# Side-chain replacements in a minibinder against a DUF6950 protein

The target is a DUF6950 domain-containing protein from Burkholderiales.

Target sequence: MTELDDFVNARRAIPFEYFQHDCAHVAADWVKARTGHDALAPLRGEGAPLDGGSLLRALRFVRQAGGGADARASFIAAGEFLLGPARPGLTARRGDVVLARSGAKVGRVSGYSFGICTGAHVVAPGTDRLEFLPITSAEAAWSL

Starting binder sequence: PLSPFFNFLFQFFFGFFMSKKSLFNIIKKQDPGASEEEVKEVIDDAFEIARKSGDFSEESLNEQ

Folding the sequences together gives this model.
């Protein structure tokens, strides 16, 4: 799939940035490229958590929620709401959105990140560049 | 319900690899008119929620 190669190559050296180049927005940009639909649209409406790309607004929503939850379960629940039922990570195919266990450079504190399956790897935004994680890190997968 | 999205946003913004200093700087860049006291308070409250949840390591939270 040459579209995925072009997508990854165009973003390879872009540093992490909330709202522009983070694990959710990179995955959503890929979904939009493949399907024409914005996977994050339900979160962007007026008054919604991502409205205006405001980190302060998003943190106020977190504050109102009043508590954290298991990171894996939260990411899977969000993925299922936005993209439909998850498949097992072991079934991931090239071009799928995946939820991956991450390493020191990707999702370091939570231990998880959305990414895109390239075949042997999951690509996800790290601090300074896109990082390539082994596909065996995939916990869940979504076909587009 | 929006509970999965609030939990996702919580993990997304605090579990990834951001410090309080980094969050403060980003917010002030986005909204220079925001009260610094309010911004610090919102950040502090969110980190206290993370600490109570048990989802983040003490090392990660203490670096903040």
């Amino acid at each position: 799939m040459t579209e995925l190669d072009d997508f990854v190559n165009a973003r390879r050296a872009i540093p992490f940035e909330y709202f522009q180049h983070d694990c959710a927005h990179v995955a959503a940009d890929w979904v939009k490229a493949r399907t024409g639909h914005d996977a994050l649209a339900p979160l962007r409406g007026e008054g919604a958590p991502l409205d205006g790309g405001s980190l302060l607004r998003a943190l106020r929503f977190v504050r109102q929620a009043g508590g954290g939850a298991d990171a894996r379960a939260s990411f899977i629940a969000a993925g299922e709401f936005l993209l439909g039922p998850a498949r097992p990570g072991l079934t991931a195919r090239r071009g799928d959105v995946v939820l991956a266990r991450s390493g020191a450079k990707v999702g370091r504190v939570s231990g998880y990140s959305f990414g895109i399956c390239t075949g042997a790897h999951v690509v996800a935004p790290g601090t300074d560049r896109l990082e390539f994680l082994p596909i065996t890190s995939a916990e869940a997968a979504w076909s587009l | 319900p929006l509970s999965p999205f609030f939990n996702f946003l919580f993990q997304f913004f605090f579990g990834f690899f951001m410090s309080k200093k980094s969050l403060f700087n980003i917010i002030k860049k986005q909204d220079p008119g925001a009260s610094e006291e309010e911004v610090k308070e919102v950040i502090d409250d969110a980190f206290e929620i993370a600490r109570k949840s048990g989802d983040f390591s003490e090392e990660s939270l203490n670096e903040q």

Every structure and effect described here is computed, not measured.

## The first helix and the target's glycine-rich loop

Trial 1 makes the binder replacements L2N/N7H. L2 has no steady target contact, while N7, in helix 1, rests on target A69. The pair is predicted to help binding, so this variant becomes the reference, the best design so far and the base for further trials. H7 lies against target G67, and N2 grazes target A65. A flat ring may suit the exposed backbone of this loop, though neither replacement is tested alone.

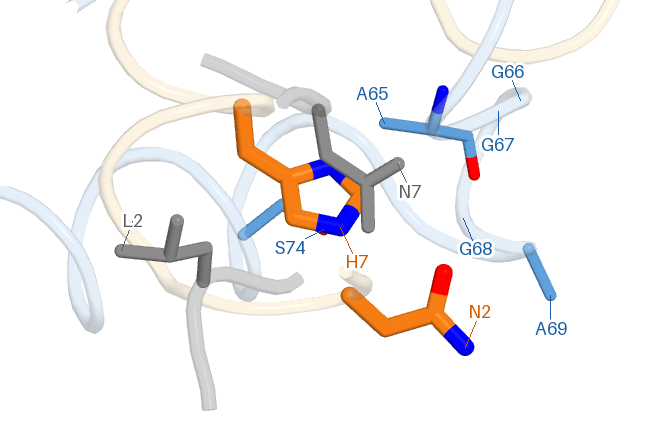
L2N/N7H near target A65, G67 and A69, with old side chains gray, new ones orange and target residues blue. Each close-up shows one of several predicted models, with close polar atoms joined by dashes; the text goes by what most predictions agree on, which may be fewer bonds.

Trial 2 tries F10Y/A34Y. Binder F10 sits against target V62, and loop residue A34 brushes target L56. The target is expected to find this variant a looser partner, and the reference stays. Y10 moves to target F75, while Y34 reaches target L56 and R60. Placing a hydroxyl in nonpolar surroundings at position 10 may cost more than the added packing returns.

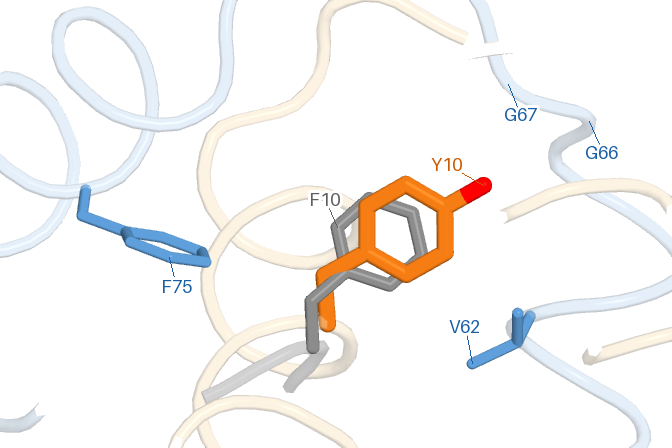
F10Y with target V62, G66, G67 and F75.

## The second and third helices

Trial 3 introduces I26Y/I49F. Binder I26, in helix 2, touches target Y18 and L55; I49, in helix 3, touches target V62, R63 and G66. Predicted binding is down, and both are dropped. Y26 hydrogen-bonds to target E17 but leaves Y18, and F49 trades target R63 for G67. The rings may fit less well than the smaller isoleucines.

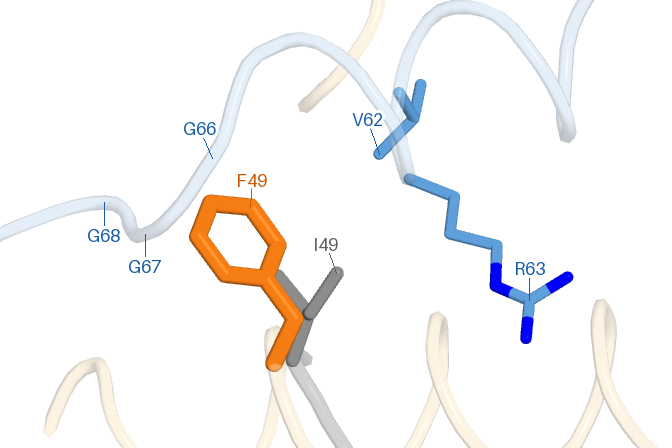
I49F with target V62, R63, G66 and G67.

Trial 4 makes V42L in helix 3, where valine meets target L56, L59, R60 and R63. Modelled binding improves, and L42 joins the reference. Leucine keeps target L59, R60 and R63 without finding a new partner, so the contacts alone do not explain the gain. Its longer reach or greater preference for helices may be responsible.

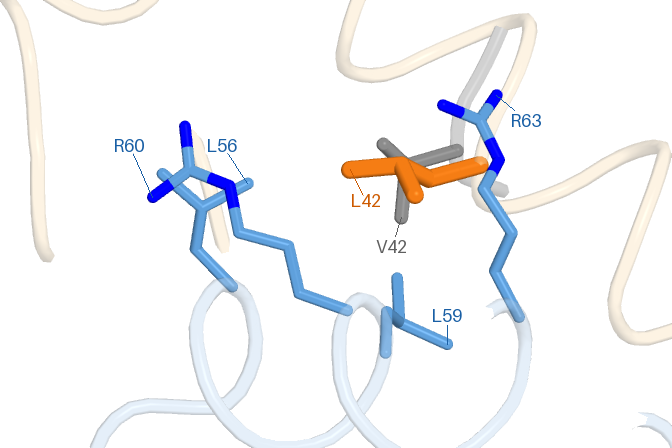
V42L with target L56, L59, R60 and R63.

## The aromatic stretch around target Y18

Trial 5 combines N2T/F12Y/F13Y/E41D. Binder N2 and F12 lack steady contacts in the reference, while F13 grazes target Y18 and E41 grazes target R63. The variant is predicted to bind worse and is set aside. The pose shifts, with Y12 hydrogen-bonding to target D22 and H25, Y13 lying among target F19, L50, L55 and A58, and D41 forming a salt bridge with target R63. These bonds may not repay the cost of removing water from the hydroxyls.

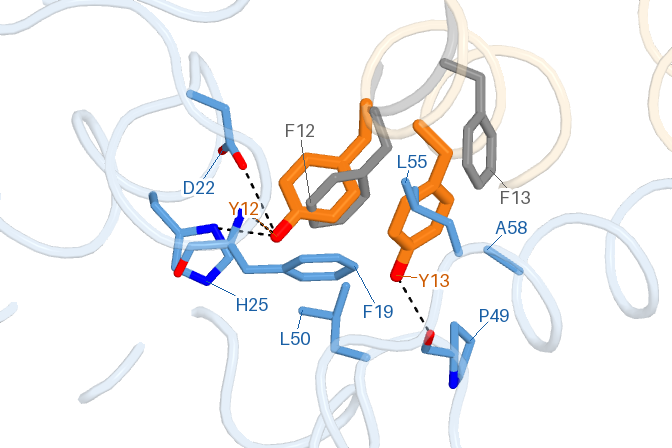
F12Y/F13Y with target F19, D22, H25, L50 and L55.

Trial 6 tests F16L/I27T. Binder F16, in the loop after helix 1, contacts target F16, C23, P125 and G126; I27 rests on target L55 and L56. The pair boosts computed binding and enters the reference. L16 lies against target V109 and makes backbone hydrogen bonds with V109 and S110, while T27 keeps the partners isoleucine had. A smaller side chain may let the binder loop settle against the target's backbone, although T27 could also contribute.

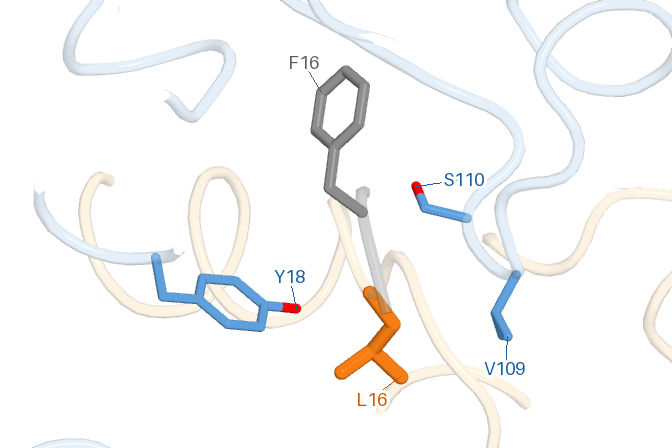
F16L with target Y18, V109 and S110, the old binder laid onto the new pose.

Trial 7 makes F14S/G15H/L23N/Q30M. Binder F14 skims target S110, and G15 skims target Y18, F75, R108 and S110. L23 and Q30 both touch target L55, and Q30 hydrogen-bonds to the backbone of target G53 and L55. The set greatly hurts predicted binding and is discarded. The variant cannot be placed reliably, so its contacts are unknown. Lost hydrophobic surface and lost hydrogen bonds are plausible causes.

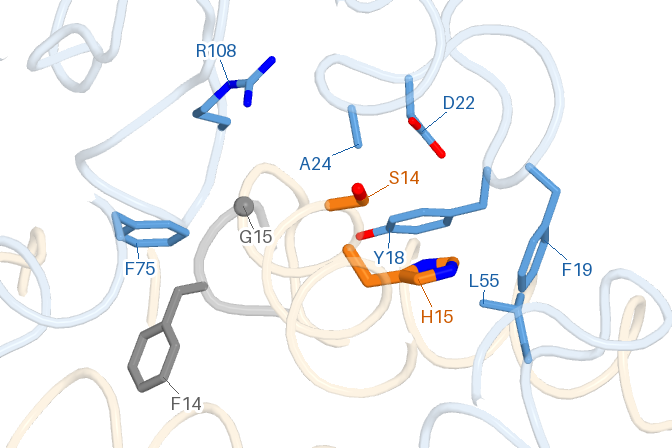
F14S/G15H with target Y18, F75 and R108, the variant laid onto the earlier design's pose.

## Contacts with target R108 and V109

Trial 8 tries F10L/T27I/S57D/E59D. Binder F10 now has no steady partner, T27 touches target L55 and L56, and E59 touches target A104. S57 meets target G103 and hydrogen-bonds to the backbone of target R108 and V109. The target should find this a looser partner, the prediction says, so none is kept. I27 adds target L59, but D57 only brushes target R108 and D59 loses contact. Weaker anchoring to this target loop may explain the decline.

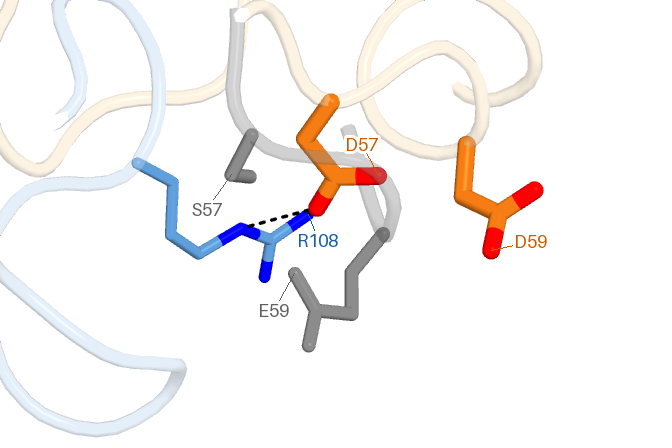
S57D/E59D with target R108, the old binder laid onto the new pose.

Trial 9 places S60F in helix 4, where serine touches target V109 and hydrogen-bonds to the backbone of R108 and V109. Predicted binding is sharply down, and serine stays. F60 still touches target V109, but the hydrogen bonds vanish, the pose shifts, and binder F17 and M18 leave target F16. This site probably needs serine's small size, its hydroxyl, or both.

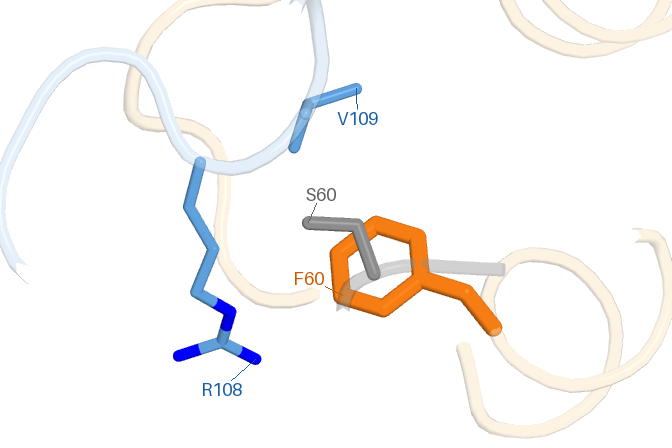
S60F with target R108 and V109.

## Packing on target F16, Y18 and the L59 helix

Trial 10 makes M18F at a binder loop residue lying against target F16 and Y18. Modelled binding persists essentially unchanged, and the reference keeps methionine. F18 meets the same rings, suggesting that either hydrophobic side chain can cover them.

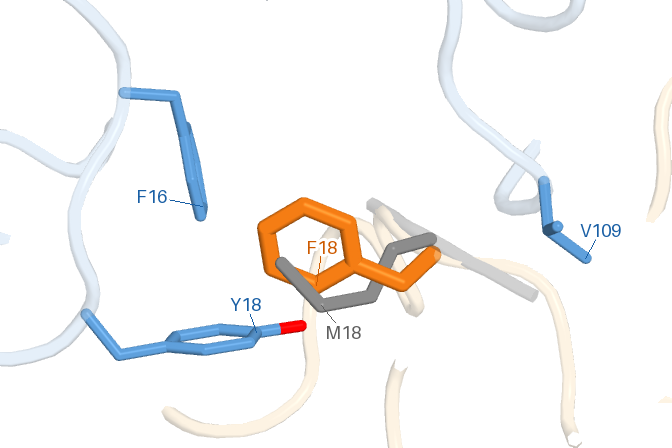
M18F with target F16, Y18 and V109.

Trial 11 tests L42P, where leucine contacts target L59, R60 and R63. The variant is expected to bind far worse and is dropped. P42 retains only target L59. Proline is short and lacks the backbone NH that a helix uses for hydrogen bonding, so it probably both reduces packing and strains helix 3.

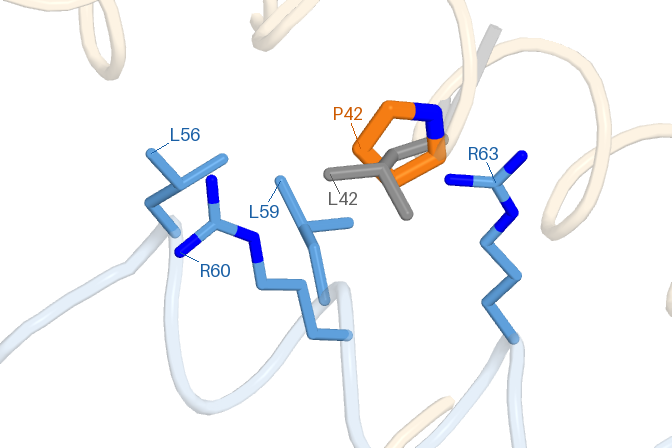
L42P with target L56, L59, R60 and R63.

Trial 12 pairs L9I/E41D. Binder L9 grazes target V62, and E41 forms a salt bridge with target R63. The pair does not appreciably alter predicted binding, so the reference stands. I9 reaches target L43, while D41 exchanges the salt bridge for a backbone hydrogen bond to target R63. The effects may cancel, or both may be small.

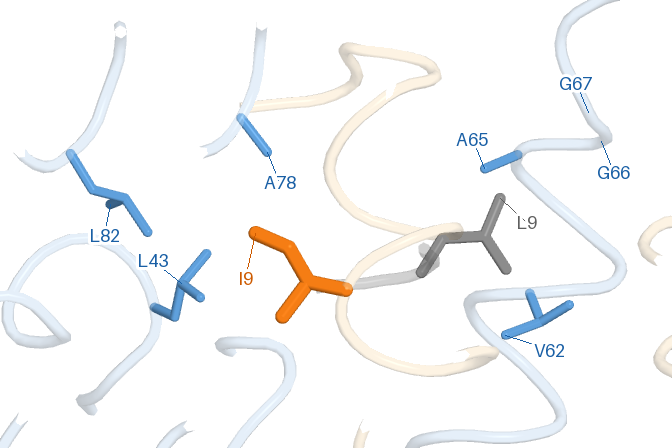
L9I with target L43, V62, A78 and L82.

## The binder's loops and their partners

Trial 13 combines G15Q/S60F. Binder G15 lightly contacts target Y18, F75, R108 and S110, and S60 bonds to the backbone of target R108 and V109. The combination badly hurts computed binding and is discarded. In a shifted pose, Q15 touches target F16 and bonds to the backbone of target P125, while F60 loses serine's hydrogen bonds. S60F alone causes a large predicted loss, so Q15 need not be at fault.

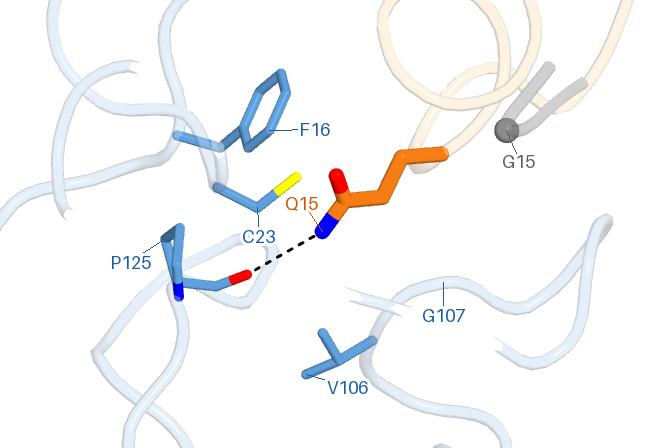
G15Q with target F16, C23 and P125, the old binder laid onto the new pose.

Trial 14 makes F5Y/G15S/L16I/F56L. Binder F5 has no steady contact, G15 has those same light ones, and L16 and F56 rest on target V109, with L16 also bonding to the backbone of V109 and S110. The target is predicted to find this an about equal partner, and the reference is retained. Y5 reaches target F81, and S15 touches target F75 and hydrogen-bonds to S110. However, I16 loses its bond to target V109 and L56 loosens its contact there, perhaps offsetting the gains.

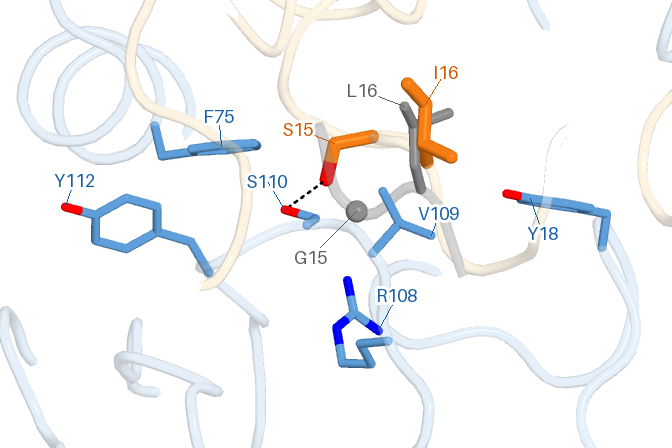
G15S/L16I with target F75, V109 and S110.

Trial 15 tries F5S/S19E/L42P/S57E. Binder F5 lacks a steady partner, S19 skims target V109, L42 meets target L59, R60 and R63, and S57 bonds to the backbone of target R108 and V109. Predicted binding is far down, and nothing carries forward. S5 touches target L43 and F81, and E19 touches target G107, but E57 loses serine's bonds and P42 keeps only target L59. Given trial 11, proline could account for the loss by itself.

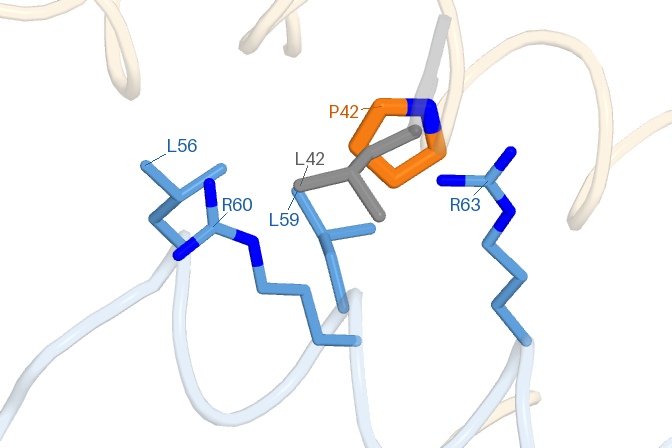
L42P beside target L56, L59, R60 and R63.

## The first helix and target A58 to V62

Trial 16 introduces P4I/L9I/F13I/S57D. Binder P4 has no steady contact, L9 grazes target V62, F13 rests on target A58, and S57 bonds to target R108 and V109. Modelled binding improves, and all four enter the reference. The pose shifts: I4 meets target A77 and F81, I9 meets target P49, L50, A58 and F61, and I13 meets target A58, L59 and V62. D57 has no steady contact. Broader hydrophobic packing may outweigh the lost serine bonds, though no replacement can be credited alone, and L9I brings no net gain when paired with E41D.

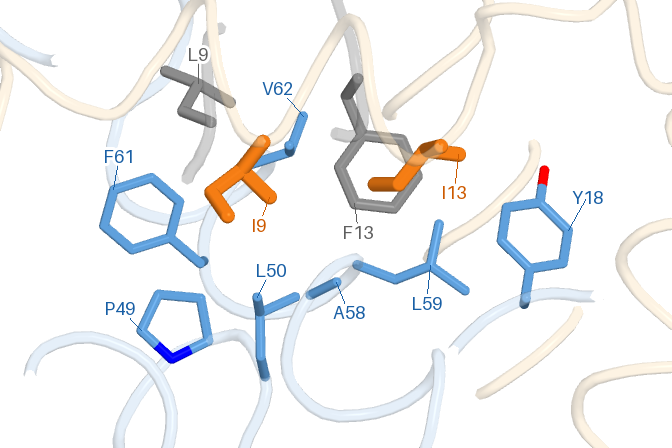
L9I/F13I with target P49, L50, A58, L59, F61 and V62.

Trial 17 tests F10L/G15Q. Binder F10 lies against target V62, and G15 brushes target G107 and R108. The variant is predicted to bind better and becomes the reference. L10 only grazes target V62, while Q15 contacts target F16, D22 and C23 and hydrogen-bonds to the C23 backbone. Glutamine plausibly reaches a site that glycine cannot. Both replacements also occur in earlier losing variants, so their value may depend on the pose or have been masked by accompanying changes.

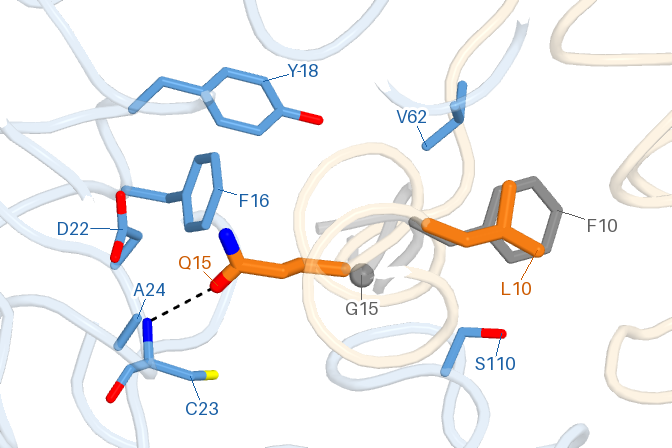
F10L/G15Q with target F16, D22, C23 and V62.

## The whole interface

The best design is that of trial 17, predicted to bind far better than the start, with a confidently modelled interface. It carries L2N/P4I/N7H/L9I/F10L/F13I/G15Q/F16L/I27T/V42L/S57D.

Final binder sequence: PNSIFFHFILQFIFQLFMSKKSLFNITKKQDPGASEEEVKELIDDAFEIARKSGDFDEESLNEQ

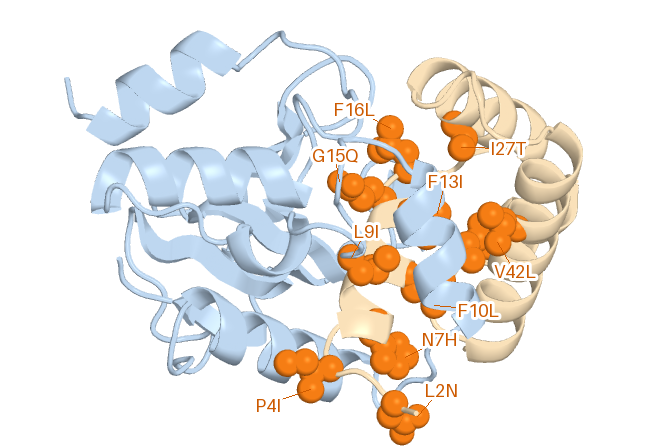
The final complex, with the target pale blue, the binder pale orange and side chains that differ from the start as orange spheres.

The predictions favor a hydrophobic first helix as the center of the interface. Binder F5, F6, F8 and F12 supply aromatic surface, while branched I9 and I13 fit around target A58 and V62. At the edges, binder H7 and Q15 offer hydrogen bonds to the target's backbone, and L16 and M18 cover target F16. Binder L23 and I26 rest on target Y18, and Q30 bonds to the backbone of target L55. Leucine at binder position 42 is the only gain isolated by a single replacement; beside it, acidic E38 and D45 pair with target R60 and R63.

The predictions most clearly disfavor proline at binder position 42 and, in the pose where it is tested, phenylalanine at 60. Evidence from combined replacements also argues against tyrosines at 10, 12 and 13, aromatic rings at 26 and 49, and making 14 and 23 polar while removing the Q30 amide.